Designing a minibinder for SsrA-binding protein

The target is SsrA-binding protein from Bacteria candidate phyla: MGEFVIATNKRAYHDYELLAQYEAGIVLTGNEIKAVRAKKVNLQGSFARVRYTRDVGEPELVVFNLHIGAGEIPTRTRKLLLHRGEIQKLIGKLQEKRLTLIPVRLYLKRGRAKLELGLGRGRKQYEKRERLKQKHRKRDLERELRAS

The starting binder has 93 residues: DEEEEEEEEKKILLKILAELMLLALDALDEGDEKKMKKYLKEIVKELKKKYGDDKEKIYKMWYKLFQIFLNVGLMTQFDVPEIYIFVYEEIER

Computed backbone of the complex, before any changes:
């Protein structure tokens, strides 16, 4: 199976308990496909949601904050391709369990870009512990602001 | 010289946005959703004040701020969807 991994979201496995996985297509421009092949991709902070189109009101799956280093807006919202029956099942799961869809891998499969989505539940105790160290992280923030 | 002035202005803006994001996250930690949203709206106001309707520059600066906070651990990926969508909707409003 000729899958060529372009990018991985390492933090997704740390921050979430991943309960299920889905393979989605992603609608890209030609310039974005070139950027993907050049590995100009950052999955950190990206997430997927079901959104309803204004004109027709049908559900579509979209990804937010996925950075592909091409075009004027590298983080533009992008349509994901998943079978309609799978989208319907996913809508139900997202409502019932307060879960989030997180891109965990972007890869090439037979020349097409595919996005692996993890259905994840947040790890509550980890979040509170990290926030209690705010003073230490504020110094890291100041360093990053100077460096940028 | 124009490039150096633009970089200095970006650094000044980024510091302002970072302070507002800290206030938003403090409000989130206190459970005060209204206060958090107030500060997030202020972030969008500052972005639009600087860049007008130039969404390319707005989203680039927002992404830069967002990644810095993720990298230093002041914001986790669990915080991301609700904060991002609120700001996204305010930018597009």
């Amino acid at each position: 199976m000729g899958e060529f991994v372009i990018a991985t979201n390492k933090r997704a496995y740390h921050d979430y308990e991943l309960l299920a996985q889905y393979e989605a297509g992603i609608v890209l421009t030609g310039n974005e496909i070139k950027a993907v092949r050049a590995k100009k991709v950052n999955l950190q902070g990206s997430f997927a949601r079901v959104r309803y189109t204004r004109d027709v009101g049908e559900p579509e799956l979209v990804v937010f904050n996925l950075h592909i280093g091409a075009g004027e807006i590298p983080t533009r919202t992008r349509k994901l391709l998943l079978h309609r029956g799978e989208i319907q099942k996913l809508i139900g799961k997202l409502q019932e369990k307060r879960l989030t869809l997180i891109p965990v891998r972007l890869y090439l499969k037979r020349g097409r870009a595919k996005l692996e989505l993890g259905l994840g539940r947040g790890r509550k105790q980890y979040e509170k512990r990290e926030r209690l160290k705010q003073k230490h992280r504020k110094r890291d923030l100041e360093r990053e602001l100077r460096a940028s | 010289d124009e490039e150096e002035e633009e970089e200095e202005e970006k650094k000044i803006l980024l510091k302002i946005l970072a302070e507002l994001m800290l206030l938003a996250l403090d409000a989130l930690d206190e459970g005060d959703e209204k206060k958090m949203k107030k500060y997030l709206k202020e972030i969008v106001k500052e972005l639009k004040k600087k860049y007008g309707d130039d969404k390319e520059k707005i989203y680039k600066m927002w992404y830069k701020l967002f990644q810095i906070f993720l990298n230093v651990g002041l914001m986790t990926q669990f915080d991301v969807p609700e904060i991002y969508i609120f700001v996204y909707e305010e930018i597009e409003r």

The site includes a target strand surface around Y16, F47 and F64, polar loops around N42, Q44 and N65, and a charged helical stretch bearing L141 and L145. The binder meets it with helices 1, 3 and 4 and the loop before helix 4. Every structure and binding outcome here is computed, not measured.

Each mutant is built on the best design so far, called the reference, and compared with it. Changes are always in the binder.

Mutant 1 is D26E, in helix 1, where the aspartate grazes target Q134. How would you describe its impact on binding?

Prediction: Negligible, most likely. The longer glutamate reaches target L132, but an acid probably gains little from a hydrophobic neighbour. The reference stays.

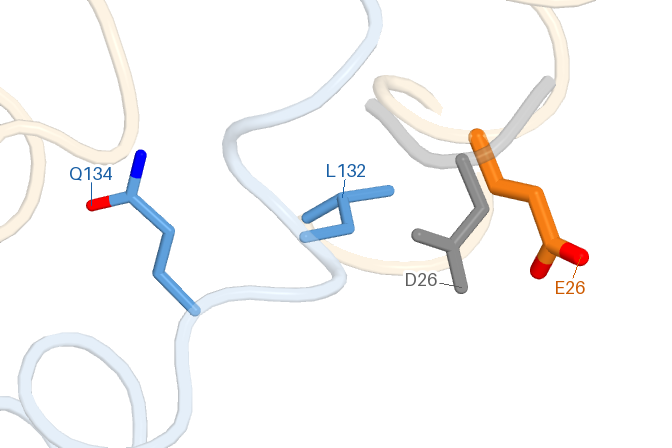
D26E with target L132 and Q134, showing the old side chain in gray, the new one in orange and target residues in blue. Each close-up shows one of several predicted models, with close polar atoms joined by dashes; the description keeps to bonds found in a majority of the models.

Mutant 2 is F78T, in helix 4. The phenylalanine lies against target Y16, G122 and E127, and its backbone hydrogen-bonds to Y16. Would this swap improve our hit?

Prediction: Yes, an improvement. Threonine gives up those contacts except for touching Y16, and adds target D15, while binder Q77 gains a hydrogen bond to target N9. A small polar residue may let this end of the helix settle better. This becomes the reference.

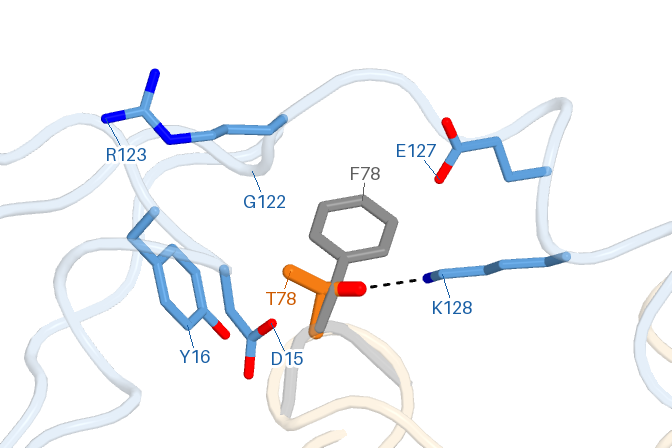
F78T with target D15, Y16, G122 and E127.

Mutant 3 combines K15F, I68Q and Y88M, in helices 1, 3 and 4. The old residues respectively skim target L145, touch E144 and rest on F64. Is it an improvement over the reference?

Prediction: No, it's on par. Each replacement keeps the same partner, which suggests some tolerance at these positions. None is kept.

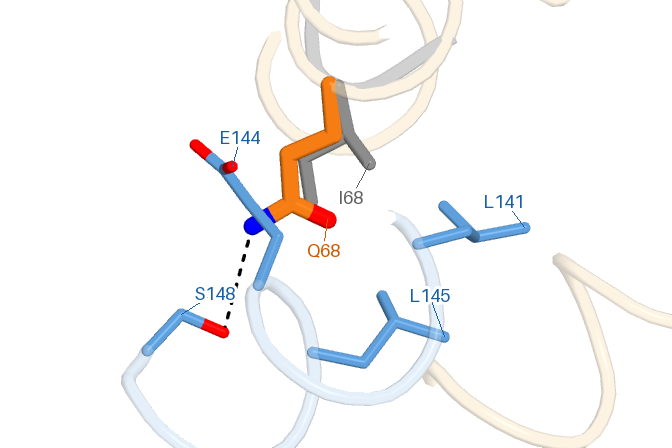
I68Q with target L141, E144, L145 and S148.

Mutant 4 is I85L, in helix 4, where isoleucine sits against target F47 and F64. Does it strengthen binding?

Prediction: No, binding stays about the same. Leucine covers the same rings, so either hydrophobic shape seems to serve. I85 stays.

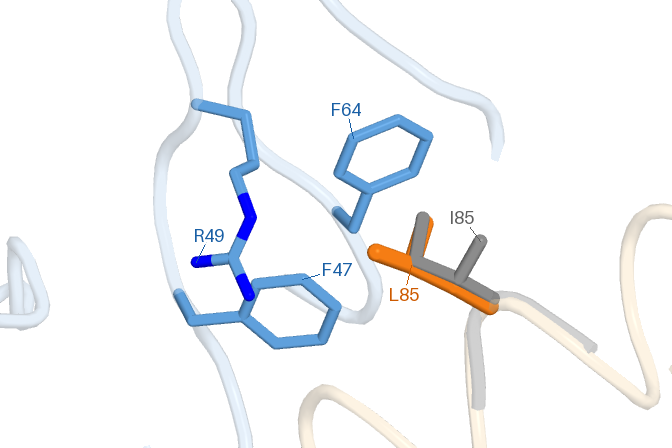
I85L with target F47, R49 and F64.

Mutant 5 combines L25H, V72I and L74F. L25 has no lasting target contact, V72 in helix 3 touches target D140 and E144, and loop residue L74 meets target L132, R137 and L141. What is the effect on binding?

Prediction: Neutral, with binding essentially unaltered. H25 also finds no partner, I72 trades target E144 for L141, and F74 lies against target R137 and K138. The extra bulk appears merely to redistribute contacts, and the reference stands.

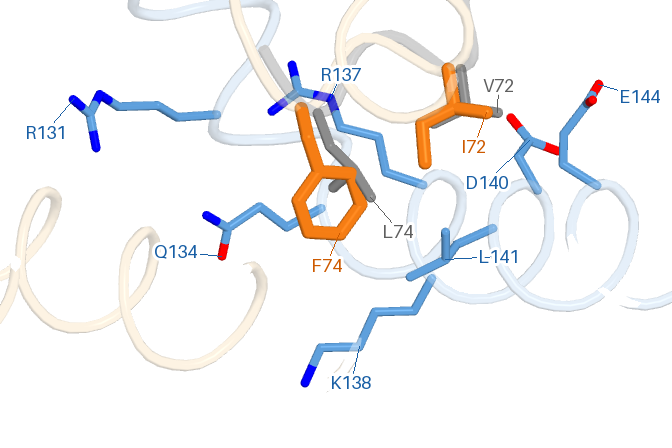
V72I and L74F with target R137, K138, D140, L141 and E144.

Mutant 6 is E56K, in helix 3, where the glutamate sits close to the like charge of target E72. How would you describe its impact?

Prediction: Negligible, most likely. Lysine removes the like-charge pairing and still touches E72, but forms no salt bridge. The repulsion may cost little to begin with. The change is set aside.

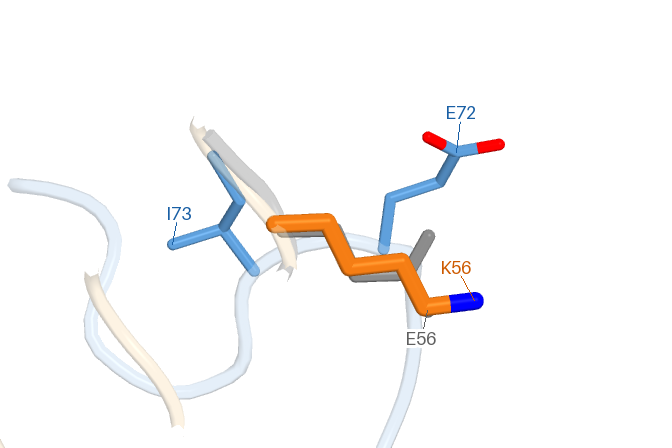
E56K with target E72 and I73.

Mutant 7 combines K15R, D26E, T76S and Q77L. K15 skims target L145, D26 has no stable partner, and loop residue T76 touches target K128. Q77, starting helix 4, hydrogen-bonds to target N9, D15, Y16 and G45. Would this swap improve our hit?

Prediction: Yes, an improvement. L77 nestles among target R11, A12, D15 and Y16, keeping the backbone hydrogen bonds to D15 and Y16. R15 forms a salt bridge with target E142 and leans on L145, though it also nears positive R146. E26 reaches target L132, and S76 makes only glancing contacts. The leucine's fit and the salt bridge are plausible contributors, but neither is tested alone. All four changes enter the reference.

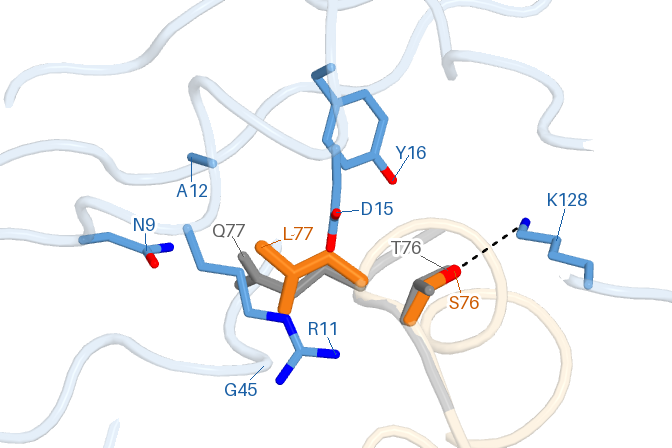
Q77L and T76S with target N9, R11, A12, D15, Y16 and K128.

Mutant 8 combines L25F, E56D, Y63H and N71K. L25 now touches target R131, and E56 adjoins target E72. In helix 3, Y63 hydrogen-bonds to target N42 and touches H67 and T75, while N71 hydrogen-bonds to target Q44. Is it an improvement?

Prediction: No, it's a large step backward. F25 keeps R131, D56 meets target I73, H63 bonds to target T75, and K71 pairs with target E144. The hydrogen bonds to N42 and Q44 vanish, including those from binder Q67. Losing this polar network probably outweighs the new salt bridge. The mutant is dropped.

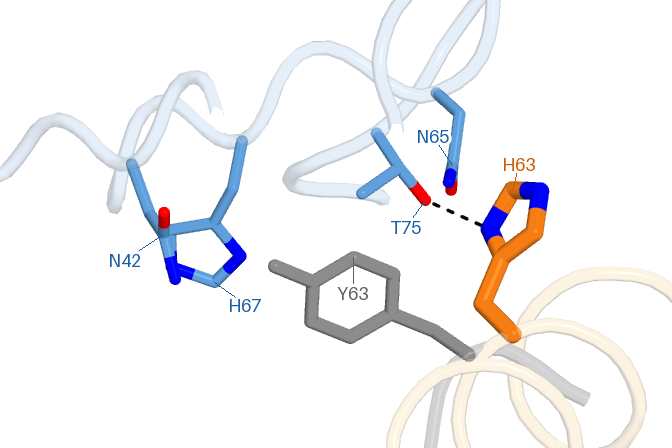
Y63H with target N42, N65, H67 and T75.

Mutant 9 combines E30K, E56K and F66L. E30 in helix 1 has no regular partner, E56 adjoins target E72, and F66 in helix 3 touches target N65. Does it strengthen binding?

Prediction: Yes, it strengthens binding. K30 stays clear of the target, K56 touches E72, and L66 only brushes N65, which binder Y63 now reaches. E56K alone makes little difference on an earlier reference, and the contacts do not clearly explain this gain. All three changes carry forward.

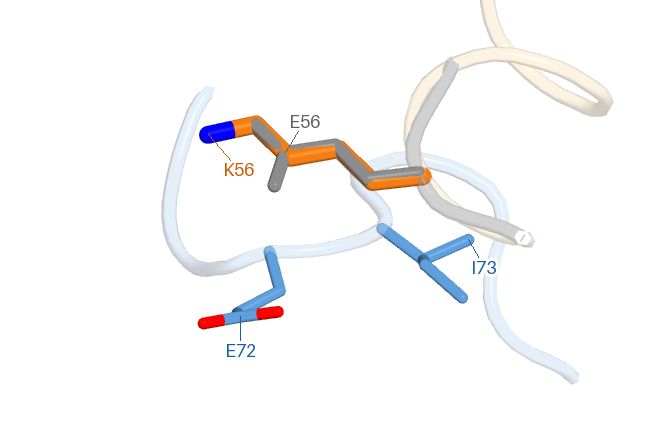
E56K with target E72 and I73.

Mutant 10 combines K55R, F69P, L70Q and G73A. In helix 3, K55 grazes target I73, F69 rests on target L141, and L70 touches target Q44 and R11, with a backbone hydrogen bond to R11. The backbone of loop residue G73 bonds to target R137. What is the effect?

Prediction: Strongly unfavourable. The binder shifts on the target. R55 still grazes I73, but P69 moves to target E144, and Q70 and A73 lose their backbone bonds. Proline may distort the helix, although the changes share the blame. None is kept.

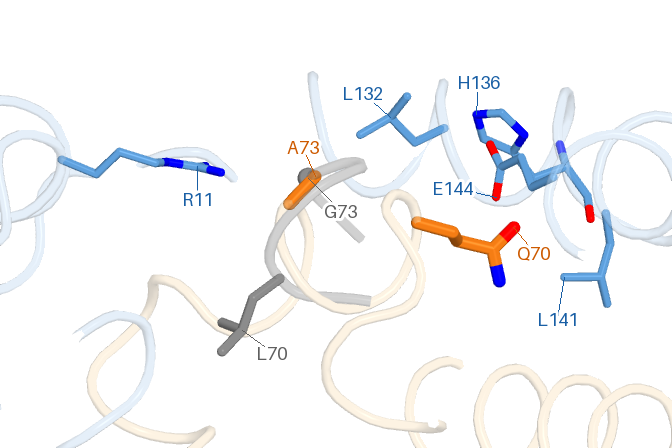
L70Q and G73A with target R11, L141 and E144, the old binder laid onto the new pose.

Mutant 11 combines L25Y, F69H, S76N and V80Q. L25 touches target R131, F69 meets target L141, S76 makes glancing contacts, and V80 in helix 4 lies on target G45 and F47. How would you describe the impact?

Prediction: Very negative, most likely. Y25 and N76 have no lasting partners, H69 hardly reaches L141, and Q80 bonds to the G45 backbone but leaves F47. Polar groups probably suit these hydrophobic contacts poorly. The reference stays.

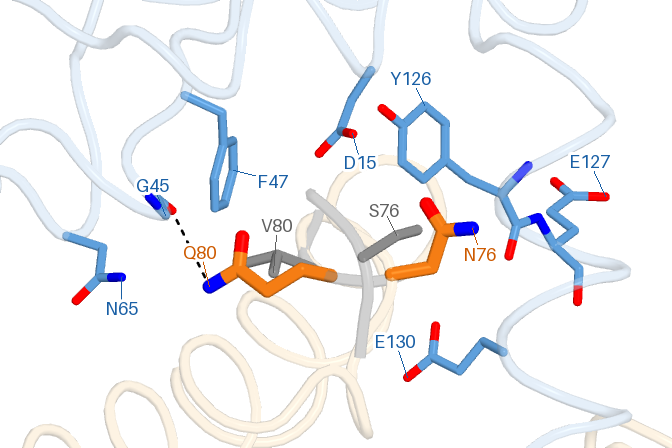
V80Q and S76N with target D15, G45 and F47.

Mutant 12 is L77I. The leucine sits among target R11, A12, D15 and Y16. Would this swap improve our hit?

Prediction: No, it's a lateral change. Isoleucine loses A12 and the backbone bond to Y16 but keeps the other neighbours, which is apparently enough. L77 stays.

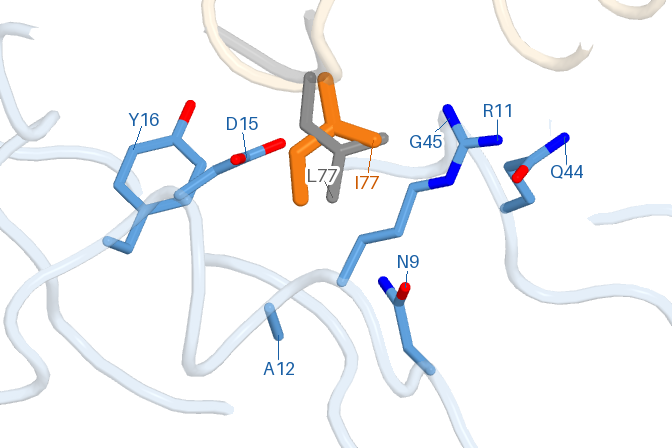
L77I with target R11, A12, D15 and Y16.

Mutant 13 combines K55F, G73F, S76H and D79E. K55 grazes target I73, G73 bonds to target R137, S76 touches the target lightly, and D79 in helix 4 forms salt bridges with target K128 and R131. Is it an improvement?

Prediction: No, it's a major step backward. F55 meets I73, H76 skims target R11, and F73 lies against target R131, L132 and R137. E79 keeps only the R131 bridge, and binder D29 loses its own bridge to R131. Bulk in the loop may disturb these charge pairs. The mutant is discarded.

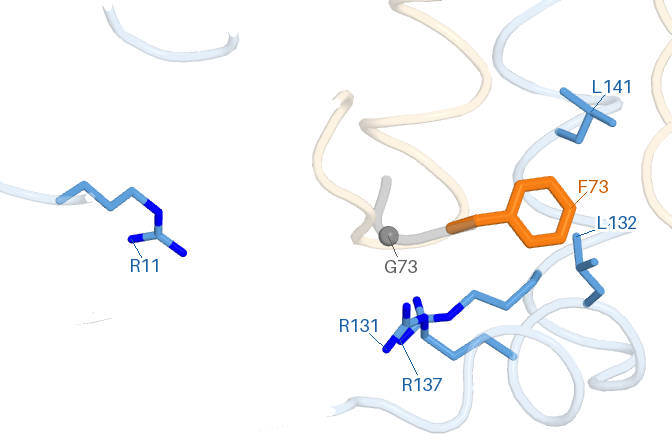
G73F with target R131, L132 and R137.

Mutant 14 combines L25W, L77I and V80A. L25 touches target R131, L77 sits beside target A12 and Y16, and V80 covers target G45 and F47. Does it strengthen binding?

Prediction: No, binding gets much weaker. W25 moves to target Q134, I77 keeps its neighbours, and A80 loses touch with the target. Since L77I alone is tolerated, the bulky tryptophan, the gap left by alanine, or both are likelier causes. The reference holds.

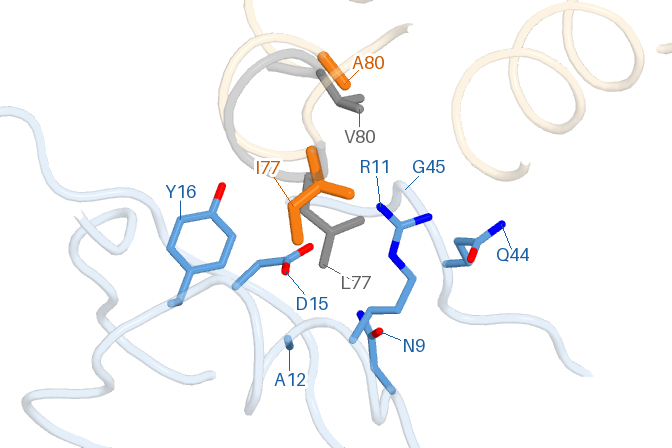
L77I and V80A with target A12, D15, Y16 and G45.

Mutant 15 combines L22A, D29L and Y63L. In helix 1, L22 touches target L141 and D29 pairs with target R131. Y63 bonds to target N42 and lies against N65, H67 and T75. What is the effect?

Prediction: Unfavourable, as binding suffers. A22 loses contact, L29 trades its salt bridge for contact with target K128, R129 and L132, and L63 retains only H67 and T75. Any of these losses could contribute. None of the changes is kept.

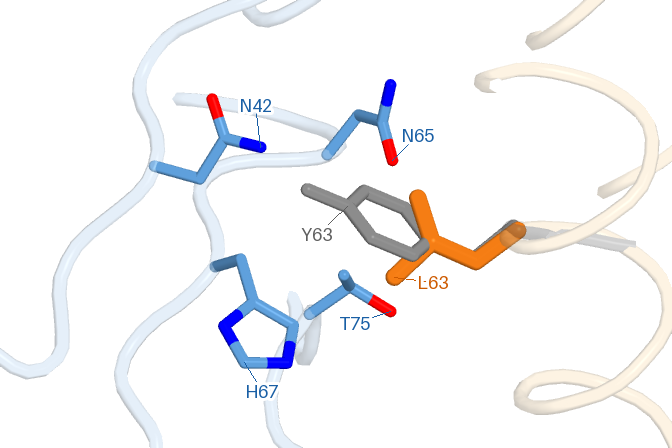
Y63L with target N42, N65, H67 and T75.

Mutant 16 is Y63I, replacing the tyrosine that spans target N42, N65, H67 and T75. How would you describe its impact?

Prediction: Negative, most likely. Isoleucine touches only T75. Like histidine and leucine here, it misses N42, suggesting that tyrosine's reach and hydroxyl matter. Y63 stays.

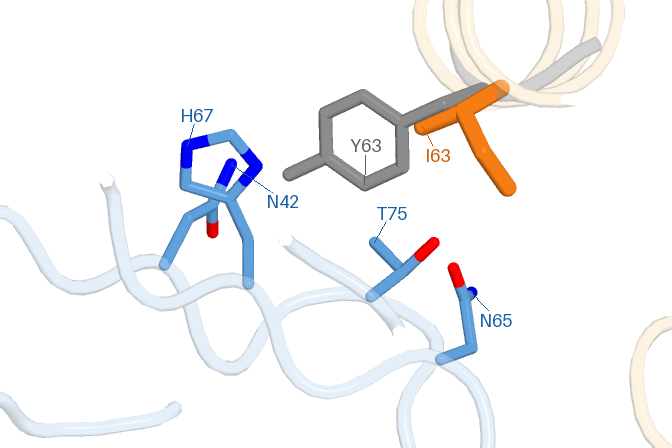
Y63I with target N42, N65, H67 and T75.

The best design overall is mutant 9, with a confidently modelled interface and predicted binding far better than the start. It carries K15R, D26E, E30K, E56K, F66L, T76S, Q77L and F78T: DEEEEEEEEKKILLRILAELMLLALEALDKGDEKKMKKYLKEIVKELKKKYGDDKKKIYKMWYKLLQIFLNVGLMSLTDVPEIYIFVYEEIER

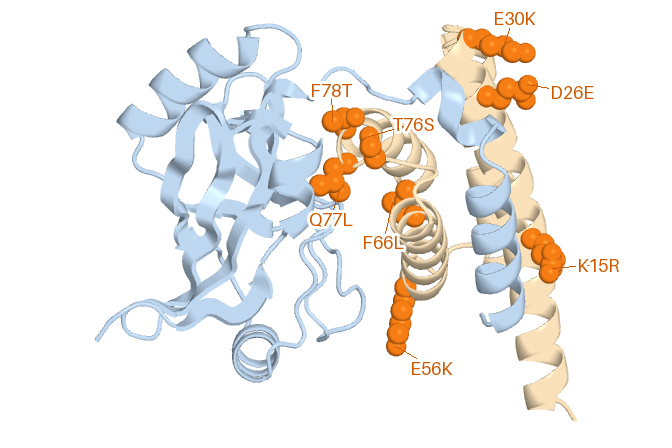
The final complex, with the target in pale blue, the binder in pale orange and side chains that differ from the start as orange spheres.

What does this target want? Single changes give the clearest guidance. The predictions favour tyrosine at binder position 63, reaching target N42, and threonine over phenylalanine at 78, beside target D15 and Y16. They accept leucine or isoleucine both at 77, near target Y16, and at 85, against target F47 and F64.

With less certainty, since the changes come in groups, the predictions favour hydrophobic binder residues at 22 and 69 against target L141, leucine at 70, and valine at 80 against target F47. They also favour binder Q67 and N71 bonding to target Q44, aspartates at 29 and 79 facing target R131, and arginine at 15 facing target E142. They lean against large aromatic residues at binder position 25, proline at 69, replacing glycine at 73, and giving up the hydrogen bonds to target N42 and Q44 for new contacts elsewhere.